# Side-chain preferences of a nanobody directed at a *Siphonobacter* response regulatory domain

The target, a response regulatory domain-containing protein from *Siphonobacter*: MKRKDKQVVLIVEDNKEYQSLLALGHEKSRISCDYIFADSAENALLYLHDESPNLILLDYELPGINGLQLLDQLKKSESWKGIPVLMFSMHGTDKLVDRAYARGVQGFMDKPDDYASAIELWQDLPTFWRSNDVIREWD

The starting binder, a nanobody (VHH): QVQLVESGGGLVQAEGSLRLSCLVSGDVLFIFGMGWYRQAPGKQREFVARISRSGRTNYADSVRGRFTISKDNSKKTLYLQMGSLQPEDTAVYYCRLLSFKIYWGQGTQVTVSS

Predicted starting complex, target first:
């Protein structure tokens, strides 16, 4: 049973300039999906209590609860563990990457730093999201 | 099923050059990035260089300006061009592929004599 026609991406990113870069990248990519910004892990959790996105794009560098801490909470929750998570970071050390994969991230990438790489990120995302039609099969 | 095979290692004199290759064989659905790491005897494995899916590169400070990472997507091959080699660069060099999981190669020995 279908719940909606479009995929929804929750983007957890506190930096307004990066939010703007991602928004412009979405527009230029012409990918047909909706997206919502949460500017903290806490606000992402508030959103998740009310909504079920098809993919979470998660910045590691968040104030307060960082992206790895949020990932851990998401993957320990019966309600949220099935939502695919892609993490990105400006400073992805091999230790950070290993920790993210051990905690169940679907992938780890460098943050885009220009429009071309932001467009490419959006164009790659459909490979990773869970279709609304597929969600019921996983539960 | 996915295998990483390094080649191009060997013995070289100080100030010499080598080019390492890493062939990705098997079905890889998505590559987020690839990199080179090295381990000298008695030391922990350390980062050398990384290239993202989009082609952005990062280097360890100890090799910046001397080493160049690159890739050829059509050949499914990662390269490390190493110049101005010093005895301190002696190590086993490993290729790493970042996909839906992390893959490591078996390594190739680089020995730089003084």
């Amino acid at each position: 049973m279908k719940r909606k026609d479009k995929q929804v991406v929750l983007i957890v990113e506190d930096n307004k300039e990066y939010q703007s870069l991602l928004a412009l990248g979405h527009e230029k990519s012409r990918i047909s999906c909706d997206y919502i910004f949460a500017d903290s892990a806490e606000n992402a959790l508030l959103y998740l209590h009310d909504e079920s996105p098809n993919l979470i794009l998660l910045d590691y560098e968040l104030p307060g609860i960082n992206g790895l801490q949020l990932l851990d909470q998401l993957k320990k929750s019966e309600s949220w563990k099935g939502i695919p998570v892609l993490m990105f970071s400006m400073h992805g050390t091999d230790k950070l990457v290993d920790r993210a994969y051990a905690r169940g991230v679907q992938g780890f990438m460098d943050k885009p730093d220009d429009y071309a790489s932001a467009i490419e990120l959006w164009q790659d995302l459909p490979t990773f999201w869970r279709s609304n039609d597929v969600i019921r099969e996983w539960d | 099923q996915v295998q990483l095979v390094e080649s191009g290692g060997g013995l070289v004199q100080a100030e010499g050059s080598l080019r390492l290759s890493c062939l990705v064989s098997g079905d890889v659905l998505f590559i987020f990035g690839m990199g080179w790491y090295r381990q000298a005897p008695g030391k922990q494995r350390e980062f050398v260089a990384r290239i993202s899916r989009s082609g952005r590169t990062n280097y360890a400070d100890s090799v910046r300006g001397r080493f160049t990472i690159s890739k050829d997507n059509s050949k499914k091959t990662l390269y490390l061009q190493m110049g101005s080699l010093q005895p301190e660069d002696t190590a086993v060099y490993y290729c790493r592929l970042l996909s839906f999981k992390i893959y490591w190669g078996q390594g190739t020995q680089v020995t730089v004599s003084s």

The site combines target strand residues (Leu86, Gly107 to Asp110) with helical residues, both hydrophobic (Val97, Tyr101, Phe128) and acidic (Asp94, Asp98, Asp124). At the start, binder Phe32 lies across the strands, Phe30 and Phe100 meet target Phe128, and CDR3 rests against target Tyr101. Binder Arg53, Arg56 and Arg96 form salt bridges with target Asp124, Asp113 and Asp98, respectively.

All structures here are modelled, and every statement about binding is a prediction drawn from them, not a measurement. Mutations are always in the binder, and numbering is sequential along each chain rather than by an antibody scheme.

## 1. p.Ser52Thr, p.Arg56Gly and p.Ser99Gly

For p.Ser52Thr, p.Arg56Gly and p.Ser99Gly together, predicted binding is higher than for the starting design. In CDR2, Thr52 only grazes target Asp110, as serine did, while Gly56 gives up the arginine's salt bridge to target Asp113 and hydrogen bond to the target Lys111 backbone. In CDR3, Gly99 keeps the backbone hydrogen bond to target Tyr101. Elsewhere, binder Arg50 gains a salt bridge to target Asp94, and binder Leu29 and Phe100 reach target Ser131. No single mutation can be credited; all are carried forward as the running best.

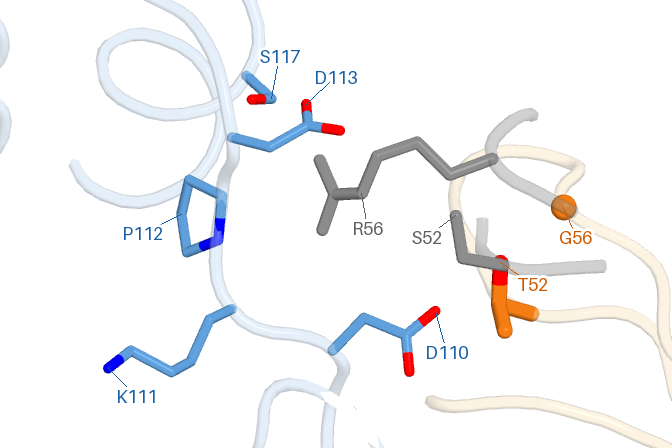
Close-up of p.Arg56Gly and p.Ser52Thr near target Asp110, Lys111 and Asp113, with old side chains gray, new ones orange and target residues blue. Throughout, dashed lines are the polar contacts of just the one model drawn; only those that persist from model to model count as bonds in the text.

## 2. p.Phe30Arg

The p.Phe30Arg variant is predicted to be a much weaker binder than the running best and is discarded. Phe30, in CDR1, packs against target Asp124, Thr127 and Phe128; with arginine, no reliable complex emerges. Although an aspartate is close, a flexible cation is probably a poor substitute for a ring beside target Phe128.

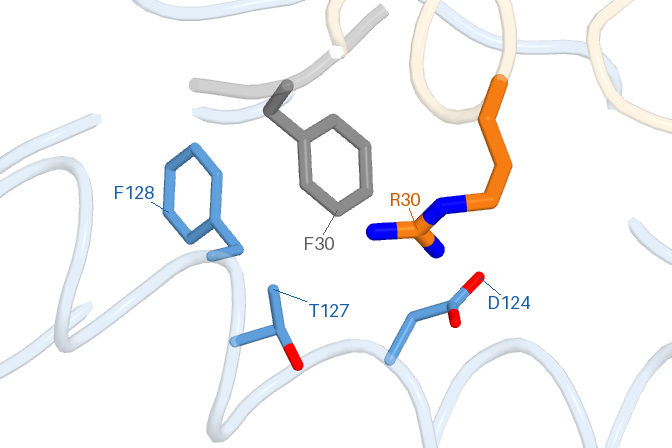
The p.Phe30Arg variant laid onto the earlier pose, with target Asp124, Thr127 and Phe128.

## 3. p.Phe32Val, p.Leu98Tyr and p.Phe100Leu

The variant combining p.Phe32Val, p.Leu98Tyr and p.Phe100Leu, set against the running best, is a far weaker binder in the model. It cannot be placed with confidence and is dropped. Gone are the CDR1 ring covering target Leu86, Gly107 and Met109 and the CDR3 ring meeting target Phe128 and Ile135, while a bulkier residue replaces the leucine on target Val97 and Tyr101. Any of these could spoil the fit.

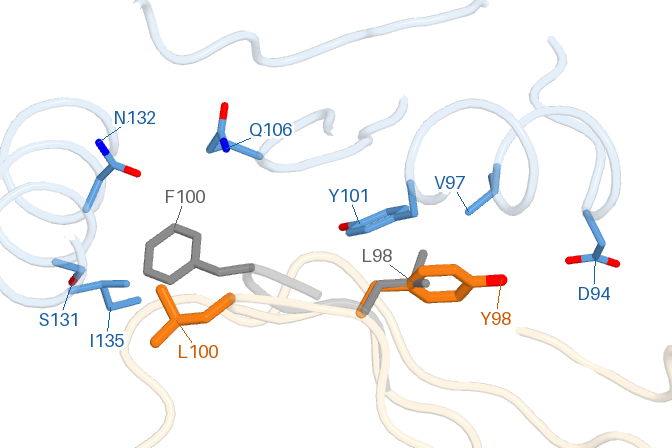
The p.Phe100Leu and p.Leu98Tyr side chains laid onto the earlier pose, near target Val97, Tyr101 and Ile135.

## 4. p.Leu98Glu

With p.Leu98Glu in place, predicted binding is much stronger than for the running best. Glutamate packs on target Val97 and Tyr101 as leucine did, presumably through its methylene groups. The differences lie elsewhere: binder Thr52 and Ser54 gain hydrogen bonds to target Asp110, while binder Tyr37 and Arg50 lose their polar links to target Asp94 and Gly92. The nanobody may settle more favorably, though the local contacts do not explain so large a gain. This variant becomes the running best.

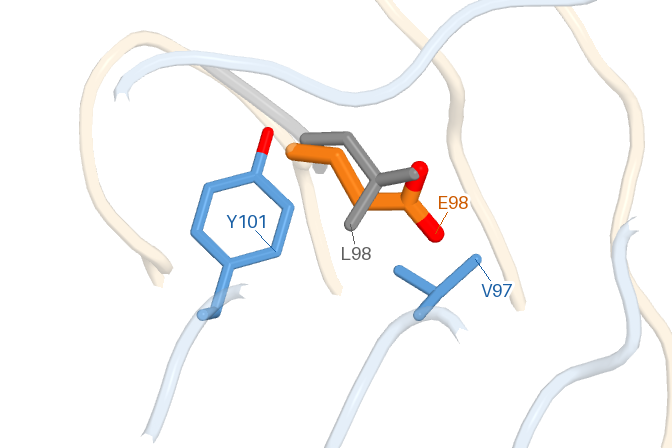
Close-up of p.Leu98Glu against target Val97 and Tyr101.

## 5. p.Arg53Lys, p.Ser54His and p.Arg96Phe

For p.Arg53Lys, p.Ser54His and p.Arg96Phe together, computed binding is far lower, with no dependable pose, so none is kept. The original residues all engage target aspartates: Arg53 pairs with Asp124, Ser54 with Asp110 and Arg96 with Asp98. Lysine preserves a positive charge, but phenylalanine cannot form a salt bridge. Their separate costs are unresolved.

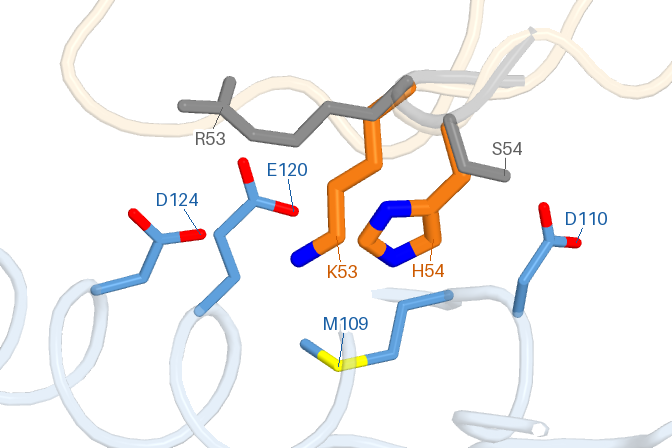
The p.Arg53Lys and p.Ser54His side chains laid onto the earlier pose, near target Asp110 and Asp124.

## 6. p.Thr52His

The p.Thr52His variant is expected to be a weaker binder than the running best, so threonine stays. Histidine both packs against target Asp110 and hydrogen-bonds to it, just as threonine does. The contacts leave the decline unexplained, although the larger ring may sit less comfortably.

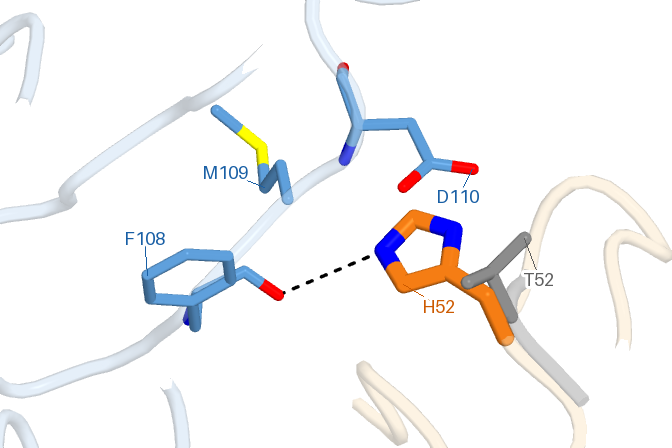
Close-up of p.Thr52His beside target Phe108, Met109 and Asp110.

## 7. p.Lys101Val

The p.Lys101Val variant, set against the running best, is predicted to bind more weakly and is not retained. Binder Lys101, in CDR3, merely brushes target Tyr101, and valine makes no lasting contact. So small a difference says little; losing a positive charge near an acidic target, or placing a β-branched residue in the loop, might contribute.

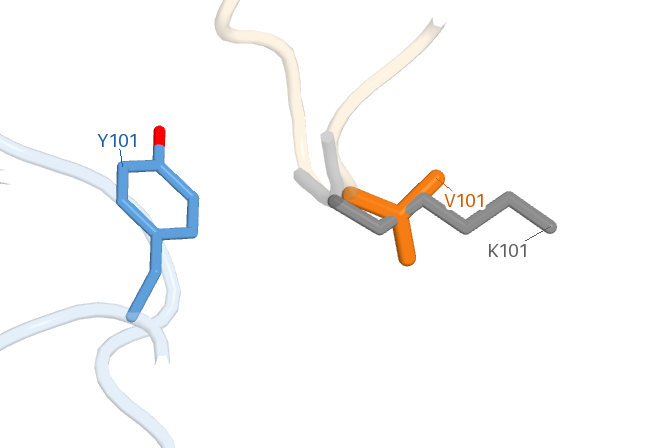
Close-up of p.Lys101Val with target Tyr101.

## 8. p.Glu98Trp, p.Gly99His and p.Phe100Arg

With p.Glu98Trp, p.Gly99His and p.Phe100Arg in place, modelled binding is much weaker than for the running best. CDR3 leaves target Val97, Tyr101 and Phe128, and the nanobody docks differently. Trp98 now meets target Ile36, Leu46, Tyr47 and Asp50, His99 skims target Ile36, and Arg100 contacts target Tyr35 and Phe37. The enlarged loop probably no longer suits the original site, and the variant is set aside.

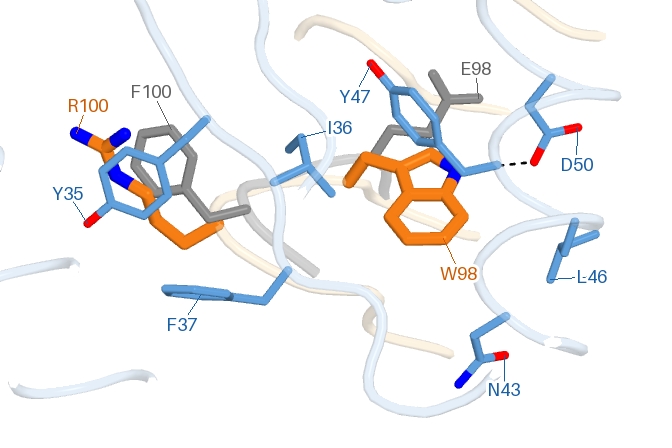
The p.Phe100Arg and p.Glu98Trp mutations, with the old binder laid onto the new pose near target Tyr35, Phe37, Tyr47 and Asp50.

## 9. p.Phe32Met, p.Ser54Ala and p.Arg96Tyr

For p.Phe32Met, p.Ser54Ala and p.Arg96Tyr together, predicted binding is far lower. The model finds no convincing arrangement, and the running best stands. The mutations remove the ring on the target strands, the hydroxyl bonded to target Asp110 and the charge paired with target Asp98, so no one loss can be blamed.

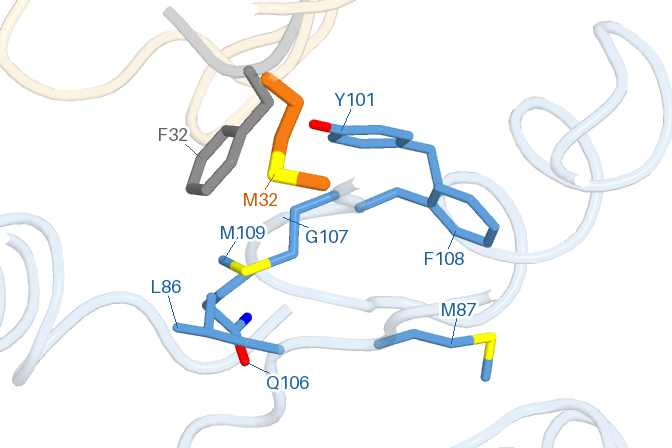
The p.Phe32Met side chain laid onto the earlier pose, over target Leu86, Gly107, Phe108 and Met109.

## 10. p.Arg50Tyr, p.Thr52His and p.Phe100Ile

The variant with p.Arg50Tyr, p.Thr52His and p.Phe100Ile is predicted to be a much weaker binder than the running best, and is rejected. Its pose is uncertain. Beforehand, Arg50 lightly touches target Gly92, Val97 and Phe108, Thr52 bonds to target Asp110, and Phe100 packs on target Phe128. His52 alone costs less, suggesting that one or both of the other mutations add to the loss.

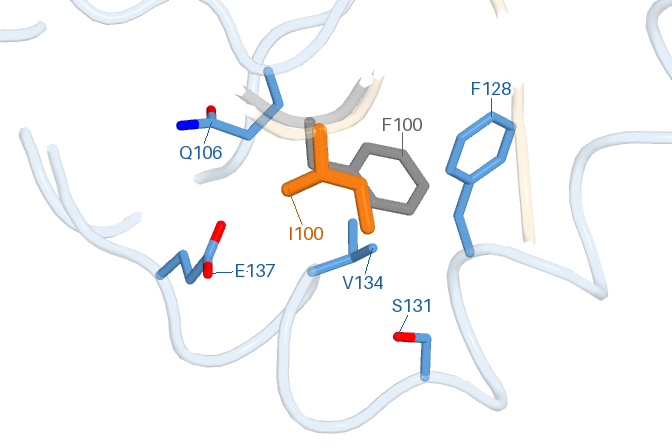
The p.Phe100Ile side chain laid onto the earlier pose, near target Phe128, Ser131 and Val134.

## 11. p.Arg50Gly

The p.Arg50Gly variant, set against the running best, is a far weaker binder by prediction, so arginine remains. Its light contacts with target Gly92, Val97 and Phe108 disappear, the pose shifts, and binder Thr52 and Ser54 both release target Asp110. Arg50 may therefore help position CDR2, or glycine may loosen the backbone leading into that loop.

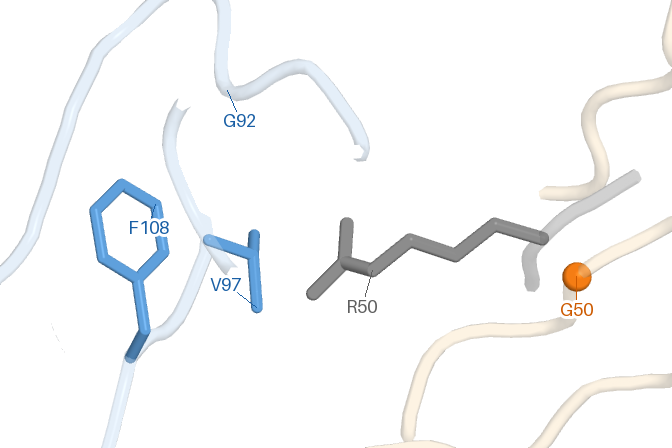
Close-up of p.Arg50Gly with target Gly92, Val97 and Phe108.

## 12. p.Phe32Ile

With p.Phe32Ile in place, computed binding is much weaker than for the running best. Isoleucine still covers target Gly107, Phe108 and Met109 but no longer reaches target Leu86 or Phe128, and binder Glu98 loses target Val97. Hydrophobicity alone appears insufficient without the breadth of a ring. Phe32 is kept.

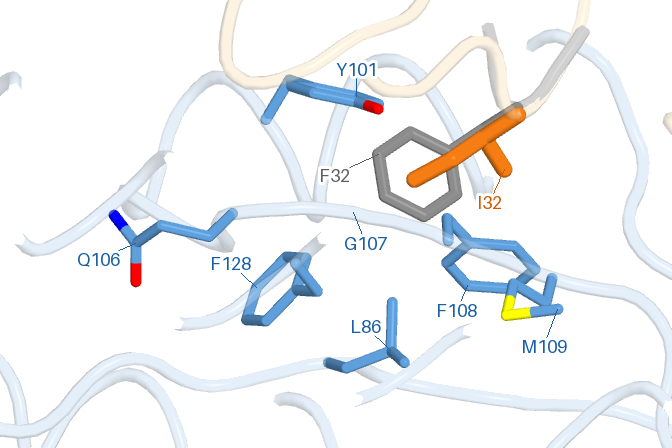
Close-up of p.Phe32Ile among target Leu86, Gly107, Met109 and Phe128.

## 13. p.Phe32Trp, p.Thr52Asn and p.Phe100Leu

For p.Phe32Trp, p.Thr52Asn and p.Phe100Leu together, predicted binding is lower, and the set is not adopted. Trp32 retains target Leu86 and Phe128 and hydrogen-bonds to the target Gln106 backbone, but loses target Phe108. Asn52 bonds to target Asp110 without threonine's packing, and binder Ser54 loses its bond there. Leu100 keeps target Phe128 and adds target Ile135. The milder decline than with Ile32 is consistent with a preference for a ring, though tryptophan is not tested alone.

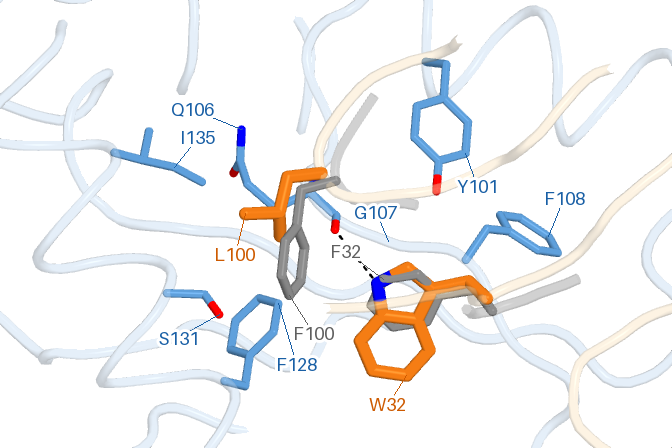
Close-up of p.Phe32Trp and p.Phe100Leu near target Gln106, Phe128 and Ile135.

## 14. p.Phe32Met, p.Thr52Ser and p.Ser54Gly

The variant with p.Phe32Met, p.Thr52Ser and p.Ser54Gly is expected to be a much weaker binder than the running best, and is dropped. Met32 holds only target Gly107 and Met109, missing Leu86, Phe108 and Phe128. At target Asp110, Ser52 keeps the hydrogen bond but not the packing, and Gly54 loses contact. Thinner packing in both loops plausibly contributes.

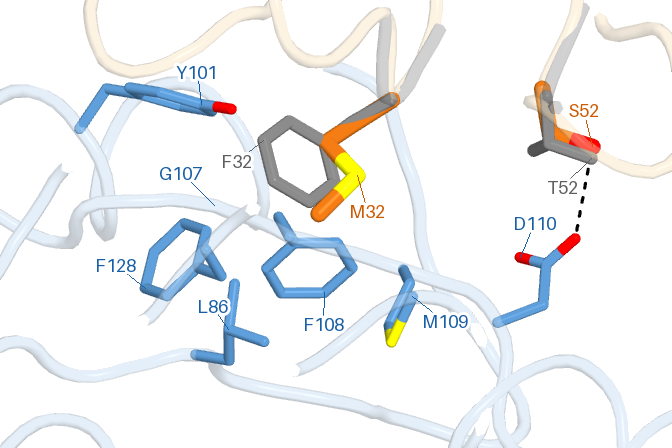
Close-up of p.Phe32Met and p.Thr52Ser near target Gly107, Met109 and Asp110.

## 15. p.Ser54Tyr

The p.Ser54Tyr variant, set against the running best, is predicted to be a roughly equivalent binder. Tyrosine trades serine's hydrogen bond to target Asp110 for one to target Asp124, and packs on target Met109, Asp110, Glu120 and Leu121. There is room for a ring, but the added contact may only offset the lost bond and the burial of acidic groups. Ser54 stays.

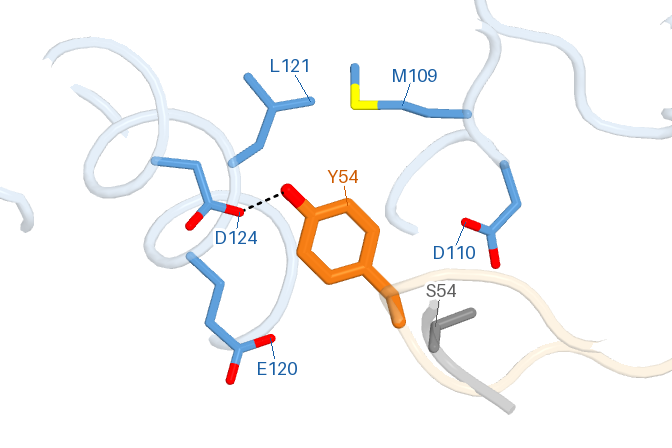
Close-up of p.Ser54Tyr with target Asp110, Glu120, Leu121 and Asp124.

## 16. p.Leu29Phe, p.Phe30Tyr and p.Gly56Asn

With p.Leu29Phe, p.Phe30Tyr and p.Gly56Asn in place, predicted binding is stronger than for the running best. In CDR1, Phe29 packs on target Thr127, whereas leucine met target Ser131. Tyr30 gives up target Thr127 but keeps a ring on target Phe128 and hydrogen-bonds to target Asp124, which loses its salt bridge with binder Arg53. Asn56 hydrogen-bonds to target Asp110, which glycine scarcely reached. Neutral donors seem to suit these carboxylates, though the credit is shared. All three mutations enter the running best.

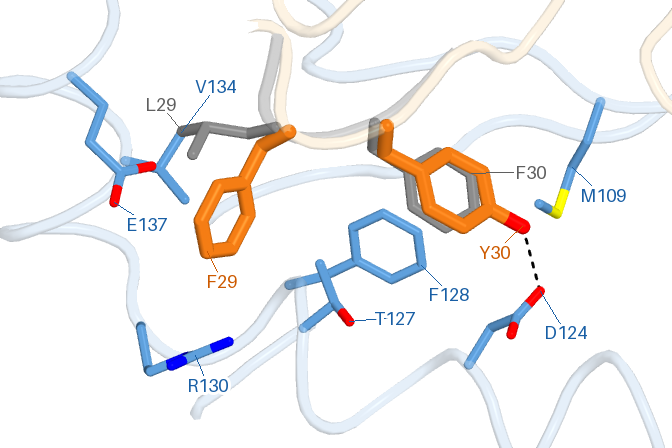
Close-up of p.Phe30Tyr and p.Leu29Phe against target Asp124, Thr127 and Phe128.

## 17. p.Tyr30Phe, p.Glu98Ile and p.Gly99Ser

For p.Tyr30Phe, p.Glu98Ile and p.Gly99Ser together, modelled binding is far lower, and none is carried forward. Phe30 regains target Thr127 but cannot hydrogen-bond to target Asp124. Ile98 keeps target Tyr101 and loses Val97, while Ser99 preserves the backbone bond. Binder Tyr37 and Arg50 re-engage target Asp94, as binder Phe47, Asn56 and Phe100 lose target Asp94, Asp110 and Trp138, respectively. This partly reverses the rearrangement seen with p.Leu98Glu, which hints at position 98 without isolating it.

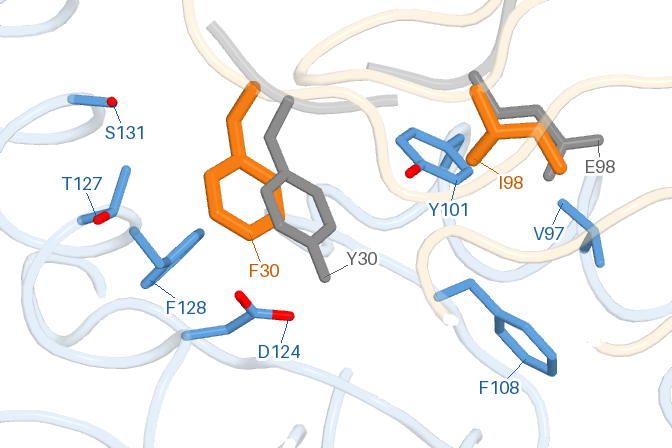
Close-up of p.Tyr30Phe and p.Glu98Ile near target Val97, Tyr101, Asp124 and Phe128.

## 18. p.Phe32Glu

The p.Phe32Glu variant is predicted to be a much weaker binder than the running best and is discarded. Glutamate keeps target Phe108 and Met109 but loses Leu86, Gly107 and Phe128. It hydrogen-bonds to the target Asp110 backbone while lying near that residue's like charge. The pose shifts: binder Arg53 replaces Tyr30 as the polar partner of target Asp124, and binder Phe100 leaves target Trp138. Lost packing and repulsion probably both contribute.

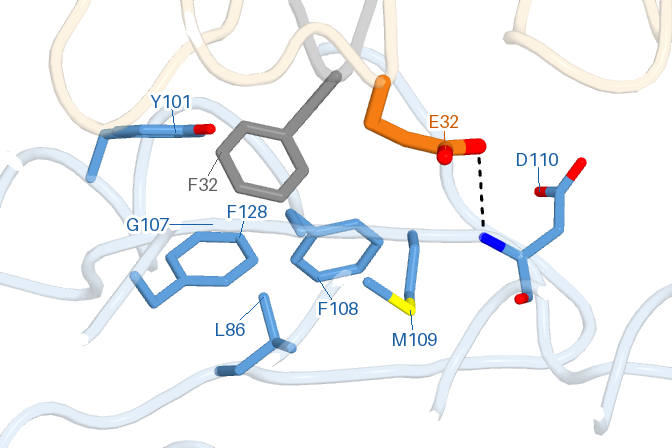
Close-up of p.Phe32Glu with target Leu86, Met109, Asp110 and Phe128.

## The resulting design and what the target favors

The best design overall is variant 16: QVQLVESGGGLVQAEGSLRLSCLVSGDVFYIFGMGWYRQAPGKQREFVARITRSGNTNYADSVRGRFTISKDNSKKTLYLQMGSLQPEDTAVYYCRLEGFKIYWGQGTQVTVSS

It differs from the start by p.Leu29Phe, p.Phe30Tyr, p.Ser52Thr, p.Arg56Asn, p.Leu98Glu and p.Ser99Gly. Its interface is modelled with confidence, and its predicted binding is far stronger.

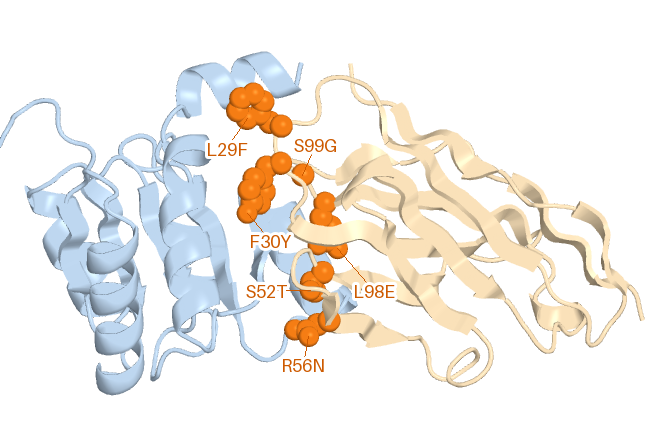
The whole final complex, with the target pale blue, the binder pale orange and side chains that differ from the start as orange spheres.

The predictions favor an aromatic center: binder Phe32 spanning target Leu86, Gly107 to Met109 and Phe128, flanked by Tyr30 on target Asp124 and Phe128 and by Phe100 on target Phe128, Val134 and Trp138. Support for Phe100 is less direct, since it is only ever changed alongside other residues.

Around this center, they favor compact hydrogen-bond donors at binder positions 52, 54 and 56 facing target Asp110, although position 54 also tolerates tyrosine. In CDR3, they favor glutamate over leucine at 98, against target Val97 and Tyr101. The best design also keeps the Gly99 backbone bond to target Tyr101 and the Arg96 salt bridge to target Asp98, neither tested alone.

They disfavor aliphatic or acidic residues at binder position 32, arginine at 30, histidine at 52 and wholesale enlargement of the CDR3 tip. They also caution against trimming binder Arg50 or Lys101, whose predicted value exceeds what their faint contacts suggest.